# Mutations in an antibody Fv directed at ribosomal silencing factor RsfS

The Fv covers a surface of RsfS made up of a strand face, neighbouring loops with acidic and hydrophobic side chains, and a helical patch of leucines and aromatic residues near the C terminus. All structures and binding outcomes described here come from computation, not from experiment.

Target sequence: MDVMMTAEEQARRIAQALEDCKGTDVKVYDVRGKSALADFYVVATGAAAPHLKALIAASQRAMKEAGVASYRTSGDPESGWIVVDYIDVIVHVFSPEARAYYALEKLWV

Starting design: VH: EVQLVESGGGLVQPGGSLRLSCAASGYTFTDYSMNWVRQAPGKGLEWVGMIRVGTGKTRYNQKFKDRFTISVDKSKNTLYLQMNSLRAEDTAVYYCARTLGIIAELVLDYWGQGTLVTVSS VL: DIQMTQSPSSLSASVGDRVTITCRASKTILYFVAWYQQKPGKAPKLLIYSADTLQSGVPSRFSGSGSGTDFTLTISSLQPEDFATYYCQQTVLVPATFGQGTKVEIK

Structure prediction before any mutation:
């Protein structure tokens, strides 16, 4: 188990895993002092439901390898939006349509 | 079934301290965030703060920073609110509430019945 | 802090009426709103979250709508047990904030 990985390091690791899994428009947001639930958000786009599943699996694998095992998943690949909670970091993966529609990132800018 | 039971309320003089408890049962305590919300008599709801039980990380309404502290005892499935330097305007019913298990939103799906704190000379 | 402004502050209606309560956020909160019902002497009860998602066990006469800054709670056919105060809450930004409440009285 990795002794101390900061929330920022976790977010960067997840972002890299999503990029390696061909996620597009991968963004990291520092939401300390803004969000009720997390320190960082990582947002990415996947092409379709199977790709969203693969992106989530890639993030889970990367975090397990880093010794961060606590997570919870919400959402439905068929809806185009999945959320994964890694305690300090929350990951959002969207289909292109869902990302445009929900416009989550407007909350942080 | 989820149950939340607050206790520890009562009458206290201005400048005093009080610790509230919230006993949780019927769910995996460490999987959720827990909140304190207060309601002054005849008034609306005011969020005090929250704790992610699994990590101990807290978020506070800045109005209460330095006077109120949220903590948990995981072995007892109990949430606490330590209130110091109490003032008359802190008179309220204090609720504990659980964040809905859906990530990214601070939605309060289960509430206790509340415990009354009265700050009066 | 995000202000949540409810309208009206109170209303009176008859059993069977359609009741509409509105909530406006001081900046966009997308769809991140919850609605609560509070009866006298009781804790709040979650009705709606994510603007339009009905909590399990809540009667289908309750519905929610809206996005951005403007949100609505609707009771399609008011029942005697719906006498209560209703609160909206934005659920996504710190500090969490509630509307001032809307008291619904049955004629």
């Amino acid at each position: 188990m990795d002794v101390m990985m900061t929330a920022e390091e976790q977010a960067r690791r997840i972002a890299q895993a999503l990029e390696d899994c061909k996620g597009t428009d991968v963004k990291v947001y520092d939401v300390r002092g803004k969000s009720a639930l997390a320190d960082f958000y990582v947002v990415a786009t996947g092409a379709a439901a199977p790709h969203l599943k693969a992106l989530i699996a890639a993030s889970q694998r990367a975090m397990k390898e880093a010794g961060v095992a606590s997570y919870r998943t919400s959402g439905d690949p068929e809806s185009g939006w999945i959320v994964v909670d890694y305690i300090d970091v929350i990951v959002h993966v969207f289909s292109p349509e869902a990302r445009a529609y929900y416009a989550l990132e407007k909350l942080w800018v | 079934e989820v149950q939340l039971v607050e206790s520890g309320g009562g009458l206290v003089q201005p400048g005093g301290s009080l610790r509230l408890s919230c006993a949780a049962s019927g769910y995996t305590f460490t999987d959720y965030s827990m909140n304190w919300v207060r309601q002054a008599p005849g008034k609306g709801l005011e969020w005090v703060g929250m704790i992610r039980v699994g990590t101990g990380k807290t978020r506070y309404n800045q109005k209460f920073k330095d006077r109120f502290t949220i903590s948990v005892d995981k072995s007892k499935n109990t949430l606490y609110l330590q209130m110091n330097s109490l003032r008359a305007e802190d008179t309220a019913v204090y609720y504990c509430a659980r964040t809905l298990g859906i990530i990214a939103e601070l939605v309060l799906d289960y509430w206790g019945q509340g415990t009354l704190v009265t700050v009066s000379s | 802090d995000i202000q949540m402004t409810q309208s009206p502050s109170s209303l009176s209606a008859s059993v069977g009426d359609r009741v509409t309560i509105t909530c406006r956020a001081s900046k966009t909160i997308l769809y991140f709103v919850a609605w609560y019902q509070q009866k006298p002497g009781k804790a709040p009860k979650l009705l709606i979250y994510s603007a339009d998602t009905l909590q399990s066990g809540v009667p289908s006469r309750f519905s929610g709508s809206g996005s951005g800054t403007d949100f609505t709670l609707t009771i399609s056919s008011l029942q005697p047990e719906d006498f209560a105060t209703y609160y909206c809450q934005q659920t996504v930004l710190v500090p969490a904030t509630f509307g001032q409440g809307t008291k619904v009285e049955i004629k």

Numbering is sequential along each chain and follows no antibody scheme. Initially, heavy-chain CDR-H2 faces target D39, D85, I87 and D88, and CDR-H3 lies on the strands. The light chain covers target K34 to A36 and the helical patch from Y102 to W108. Each trial is compared with the parent, the best design up to that point.

## Trial 1: heavy-chain R52Q + L106G

With heavy-chain R52Q + L106G, predicted affinity falls. In the parent, heavy-chain R52 forms a salt bridge with target D85, hydrogen-bonds to the L37 backbone and rests against I87, while heavy-chain L106 meets target A36. The variant cannot be placed reliably, but glutamine lacks the charge and glycine the side chain that these contacts use.

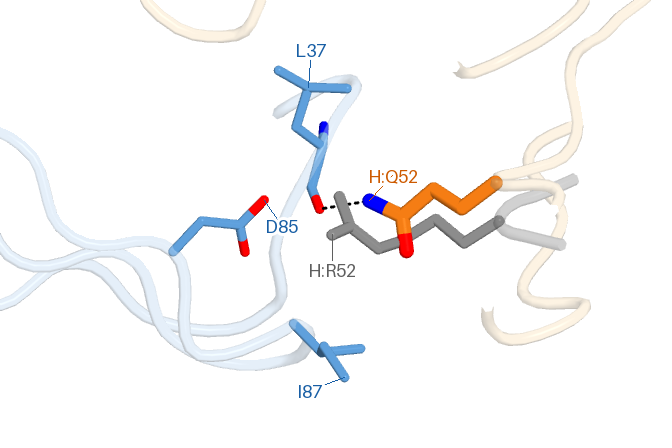
Heavy-chain R52Q beside target L37, D85 and I87, with the old side chain gray, the new one orange and target residues blue. Dashes in these pictures mark polar contacts in a single prediction; only those that persist from model to model count as bonds in the text.

## Trial 2: heavy-chain R52Y + T55I

Heavy-chain R52Y + T55I is expected to reduce affinity. Both original residues touch target I87. No dependable complex emerges, though a plausible reading is that extra hydrophobic surface cannot replace the charge pairing with target D85.

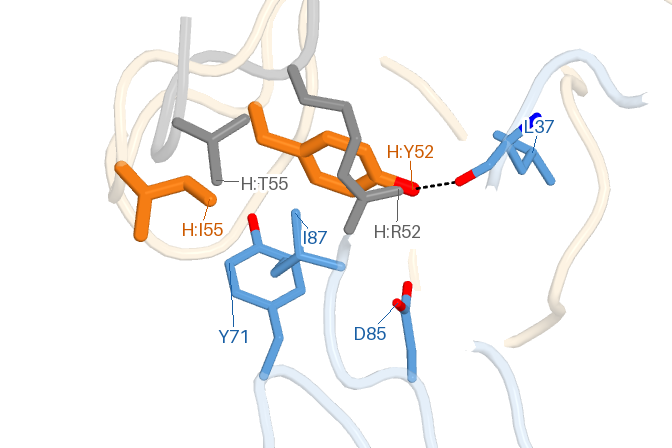
Heavy-chain R52Y + T55I with target L37, Y71, D85 and I87.

## Trial 3: heavy-chain T55D + E105Q

The pair heavy-chain T55D + E105Q is predicted to be damaging. Aspartate would put a negative charge beside hydrophobic target I87 and near acidic D88, whereas heavy-chain E105 only grazes target L37. Repulsion is possible, but the variant's geometry is uncertain.

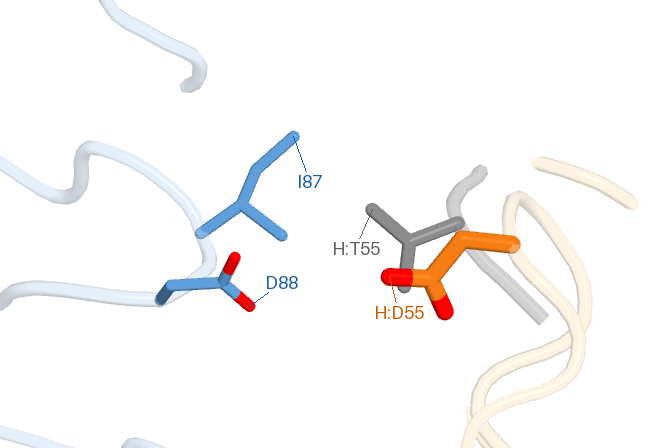
Heavy-chain T55D near target I87 and D88.

## Trial 4: heavy-chain T55S + light-chain F32H

Heavy-chain T55S + light-chain F32H is expected to hurt. Serine gives up a methyl group near target I87, and histidine puts a more polar ring where phenylalanine lies against target L104 and L107. Either could weaken hydrophobic packing, although no trustworthy model confirms this.

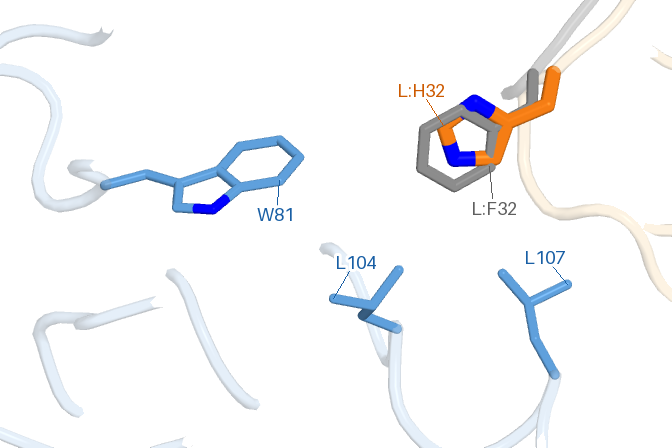
Light-chain F32H with target W81, L104 and L107.

## Trial 5: heavy-chain G54S + A104G

With heavy-chain G54S + A104G, predicted affinity rises sharply, and the variant becomes the parent. Heavy-chain position 54 has no persistent target contact before or after, and position 104 still only brushes target L37, Y41 and I90. Elsewhere, heavy-chain R59 gains packing and a hydrogen bond to the backbone at target A36, while light-chain V94 loses its packing there. Heavy-chain R52 also comes close to the like-charged target R72. These mixed shifts do not explain so large a gain.

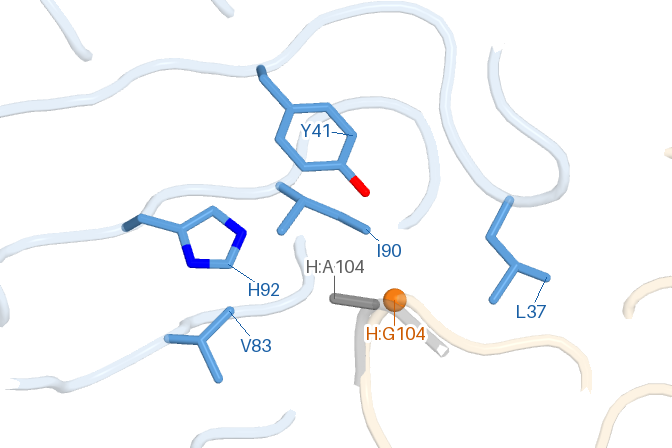
Heavy-chain A104G among target L37, Y41, V83, I90 and H92.

## Trial 6: heavy-chain T55F + light-chain V92W

Heavy-chain T55F + light-chain V92W is predicted to be severely damaging. Light-chain V92 normally makes a main-chain hydrogen bond with target A36 and touches L107. Large rings here and beside target I87 may crowd the interface, but the variant has no reliable bound structure.

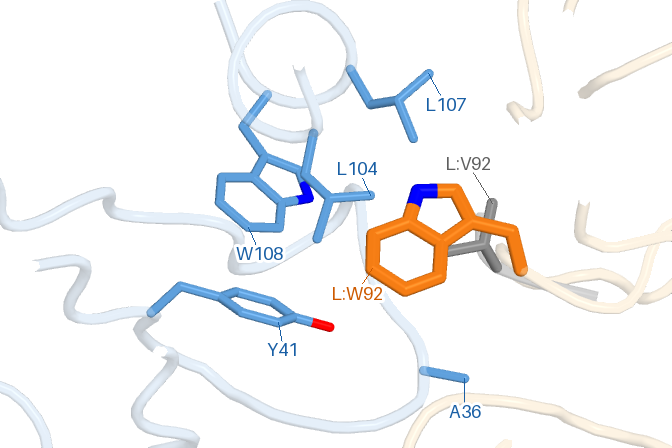
Light-chain V92W with target A36, Y41, L104, L107 and W108.

## Trial 7: heavy-chain R52V + I103Q

Heavy-chain R52V + I103Q is expected to reduce affinity greatly. Valine keeps the contact with target I87 but loses the D85 salt bridge. Heavy-chain I103 lies across the target strands, including S74, V83 and I90, whereas glutamine merely skims target S74, G75 and V83. New packing between heavy-chain L106 and target L37 apparently cannot make up for these losses.

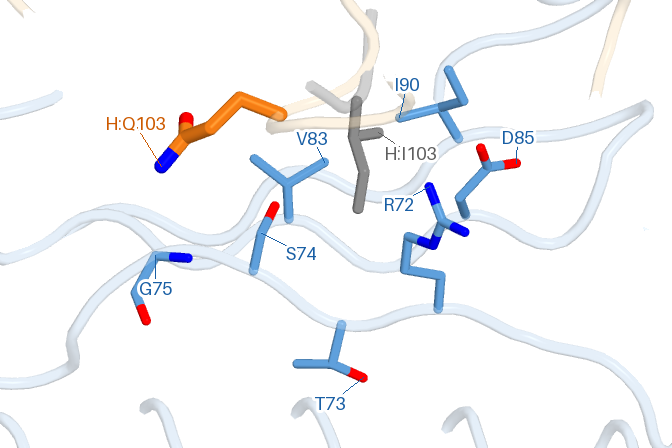
Heavy-chain I103Q with target R72 to G75, V83, D85 and I90.

## Trial 8: heavy-chain R59L + light-chain L93H

For heavy-chain R59L + light-chain L93H, predicted affinity falls steeply. The parent's arginine pairs with target D39 and hydrogen-bonds to the A36 and A38 backbones, which a leucine side chain cannot do. Histidine would also offer target W108 a more polar partner. Both explanations are inferences, since the binding mode is unresolved.

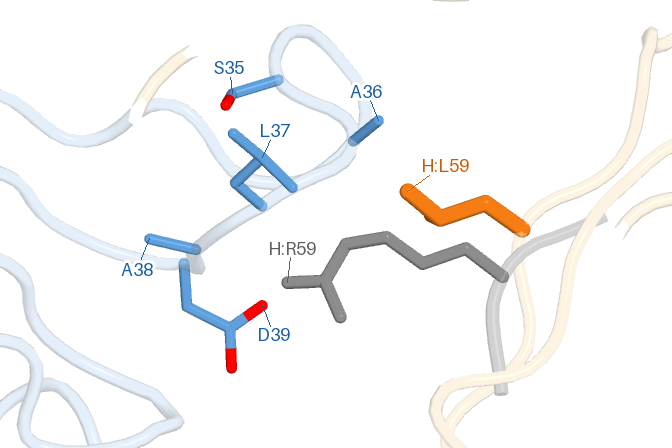
Heavy-chain R59L alongside target S35 to D39.

## Trial 9: heavy-chain G104V + light-chain L30W

Combining heavy-chain G104V + light-chain L30W is expected to hurt badly. Valine adds bulk near target L37, Y41 and I90, and tryptophan replaces a leucine seated against target L104 and L107. Without a credible model of the complex, the two effects cannot be separated.

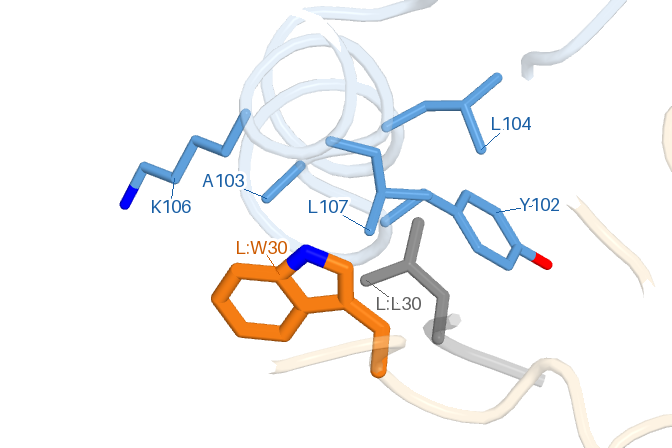
Light-chain L30W with target Y102, A103, L104, K106 and L107.

## Trial 10: light-chain V92Q + L93Q

Light-chain V92Q + L93Q is predicted to be highly damaging. The original side chains cover target L107 and W108, respectively. Polar amides probably suit this hydrophobic patch poorly, though their placement remains uncertain.

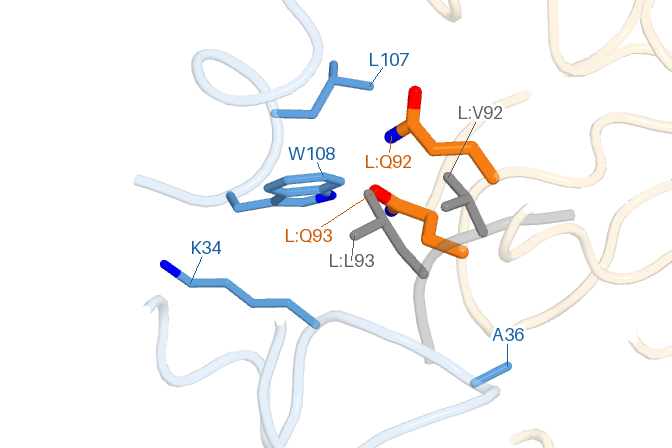
Light-chain V92Q + L93Q near target K34, A36, L107 and W108.

## Trial 11: heavy-chain S54Y + light-chain F32I

With heavy-chain S54Y + light-chain F32I, predicted affinity falls far below the parent's. Tyrosine enlarges a residue with no stable target contact, and isoleucine removes the flat ring lying on target L104 and L107. Shape may matter there as well as hydrophobicity, but no dependable structure is available to check this.

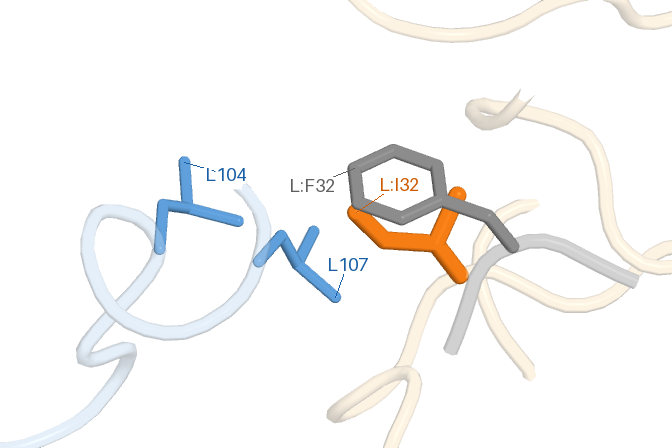
Light-chain F32I beside target L104 and L107.

## Trial 12: heavy-chain D31S + S33A

Heavy-chain D31S + S33A is predicted to be tolerated, with essentially no change, so the parent is kept. The faint contact of heavy-chain D31 with target R72 disappears, and heavy-chain position 33 still has no lasting contact. Heavy-chain R52 loses both its salt bridge to target D85 and its unfavorable proximity to R72, changes that may offset each other.

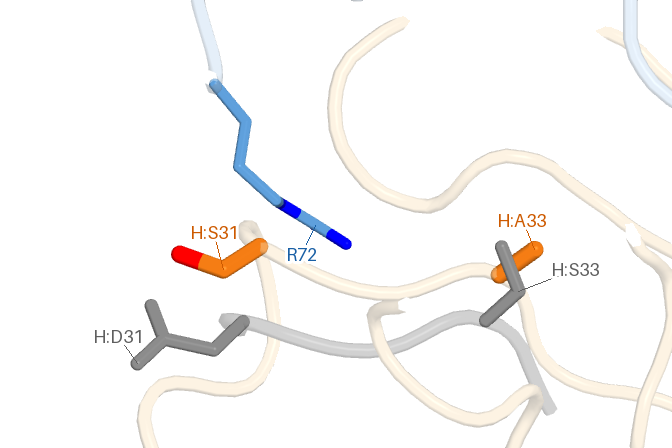
Heavy-chain D31S + S33A with target R72.

## Trial 13: heavy-chain S33A + light-chain A96P

Heavy-chain S33A + light-chain A96P is expected to enhance affinity, and both mutations are carried forward. Proline reaches target A36, which the original alanine does not, and may also stiffen CDR-L3. Heavy-chain L106 gains packing on target L37, while heavy-chain R59 lets go of target A36. The neutral result of trial 12 points toward proline as the contributor, but neither mutation is tested alone.

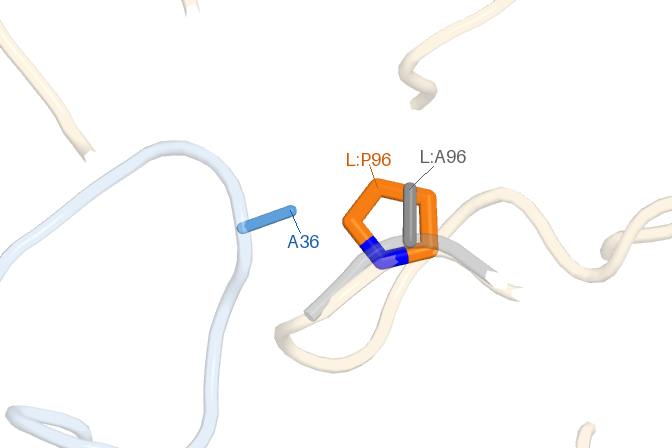
Light-chain A96P next to target A36.

## Trial 14: light-chain V92I + L93S

Light-chain V92I + L93S is expected to reduce affinity. Isoleucine preserves the main-chain bond to target A36 and touches both L107 and W108. Serine exchanges leucine's packing against target W108 for a hydrogen bond to the K34 backbone. The lost leucine contact may be worth more than these additions.

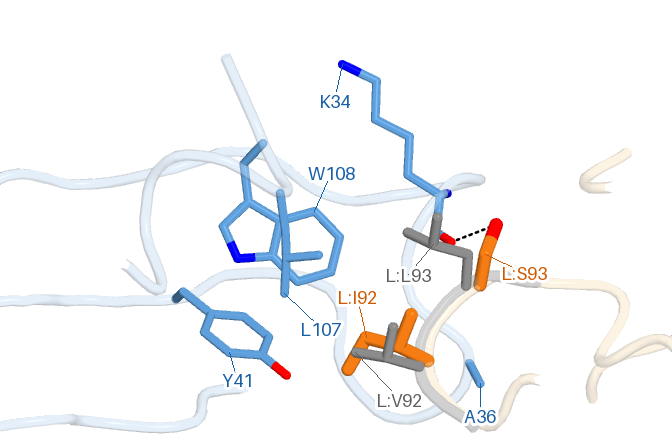
Light-chain V92I + L93S with target K34, A36, Y41, L107 and W108.

## Trial 15: heavy-chain L106D + light-chain L30D

Heavy-chain L106D + light-chain L30D is predicted to be very damaging. In the parent, the heavy-chain leucine contacts target L37, and the light-chain leucine contacts target L104 and L107. The variant has no convincing bound arrangement, consistent with the cost of stripping water from carboxylates at nonpolar surfaces.

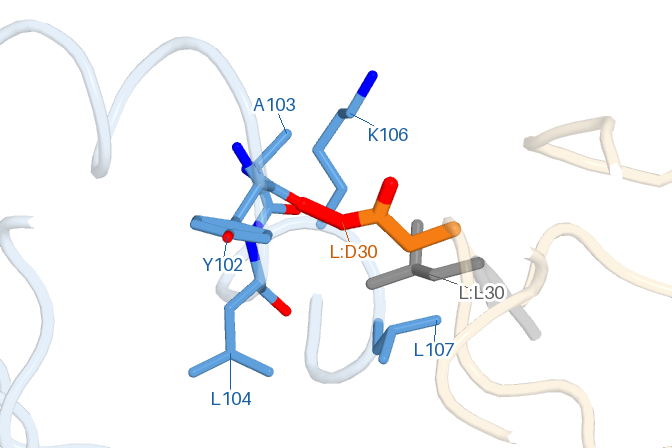
Light-chain L30D near target Y102, A103, L104, K106 and L107.

## Trial 16: heavy-chain S54T + G104V

With heavy-chain S54T + G104V, predicted affinity rises, making this variant the parent. Threonine picks up target Y71, and valine settles against target W81 and V83, although heavy-chain I103 loses target T73, S74 and I90. Both β-branched side chains plausibly add useful packing. The same valine appears in trial 9, suggesting that the loss there reflects light-chain L30W or the different parent.

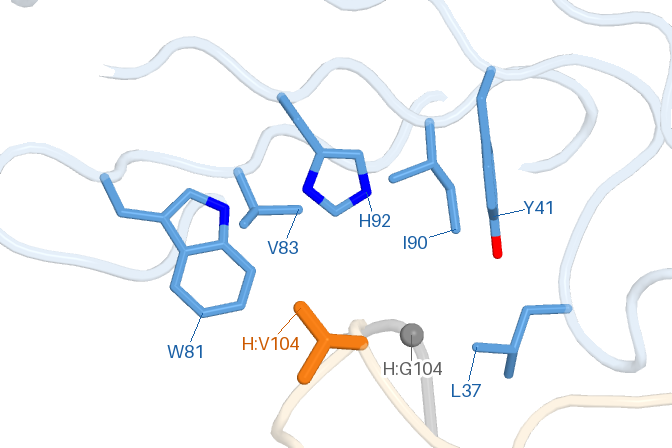
Heavy-chain G104V among target L37, Y41, W81, V83, I90 and H92.

## Trial 17: heavy-chain G101N + light-chain T91F

Heavy-chain G101N + light-chain T91F is expected to hurt severely. Asparagine gains a hydrogen bond and packing with target R72, while phenylalanine finds no consistent target partner. Meanwhile, light-chain V92 loses its main-chain bond to target A36, and light-chain L93 leaves target W108. The bulky ring may displace its CDR-L3 neighbors.

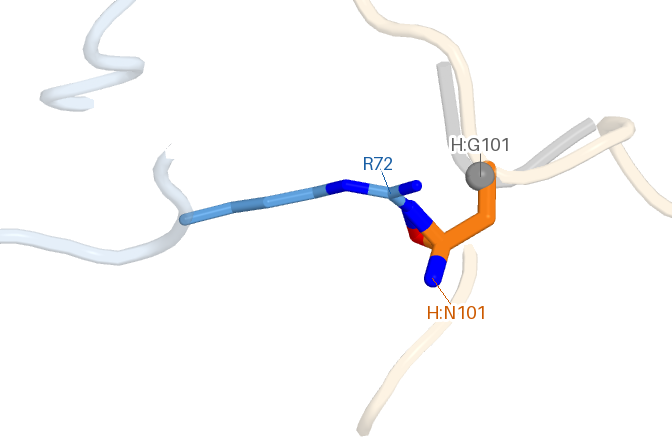
Heavy-chain G101N beside target R72.

## Trial 18: heavy-chain G101K + V104G

Heavy-chain G101K + V104G leaves predicted affinity about level, and the parent stays. Lysine only brushes target R72. Glycine gives up target W81 and V83, but heavy-chain I103 recovers target T73, S74 and I90, suggesting that CDR-H3 has alternative ways to cover the strands.

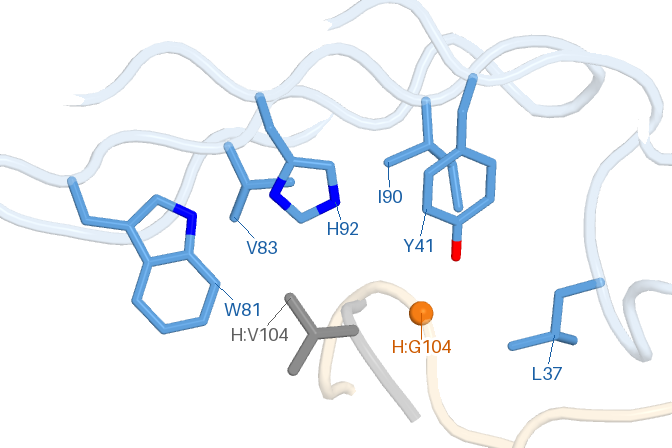
Heavy-chain V104G with target L37, Y41, W81, V83, I90 and H92.

## Final design: heavy-chain S33A + G54T + A104V + light-chain A96P

The best design is the variant from trial 16, whose predicted affinity is far above that of the start and whose interface is modelled with confidence.

Final sequence: VH: EVQLVESGGGLVQPGGSLRLSCAASGYTFTDYAMNWVRQAPGKGLEWVGMIRVTTGKTRYNQKFKDRFTISVDKSKNTLYLQMNSLRAEDTAVYYCARTLGIIVELVLDYWGQGTLVTVSS VL: DIQMTQSPSSLSASVGDRVTITCRASKTILYFVAWYQQKPGKAPKLLIYSADTLQSGVPSRFSGSGSGTDFTLTISSLQPEDFATYYCQQTVLVPPTFGQGTKVEIK

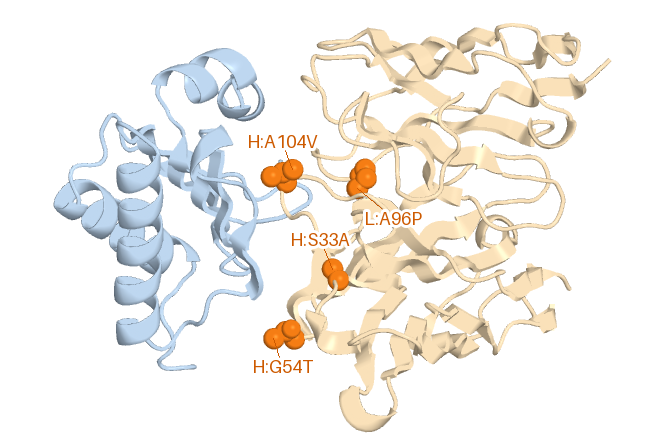
The whole final complex, with the target pale blue, the binder pale orange and side chains that differ from the start as orange spheres.

## What RsfS wants from a binder

The predictions favor positive side chains facing the target's aspartates. Heavy-chain R52 pairs with target D85, heavy-chain R59 with target D39, and heavy-chain K57, which is never varied, with target D39 and D88. Over the strands they favor hydrophobic heavy-chain I103, with valine or glycine at heavy-chain 104. Heavy-chain T54 meets target Y71, and heavy-chain L106 supplies nonpolar contact around target A36 and L37.

On the helical patch, the models favor light-chain L30, F32, V92 and L93 as nonpolar partners for target L104, L107 and W108. Light-chain V92 and V94 hold the target backbone at A36 and K34 through main-chain hydrogen bonds, with light-chain P96 packed alongside.

The predictions argue against removing the CDR-H2 arginines, placing polar or acidic groups on the hydrophobic contacts, and introducing large aromatics at light-chain 30, 91 or 92. Every variant that replaces heavy-chain T55 also ranks lower. Because all mutations are tested in pairs, these preferences are firmer as a pattern than at any single position.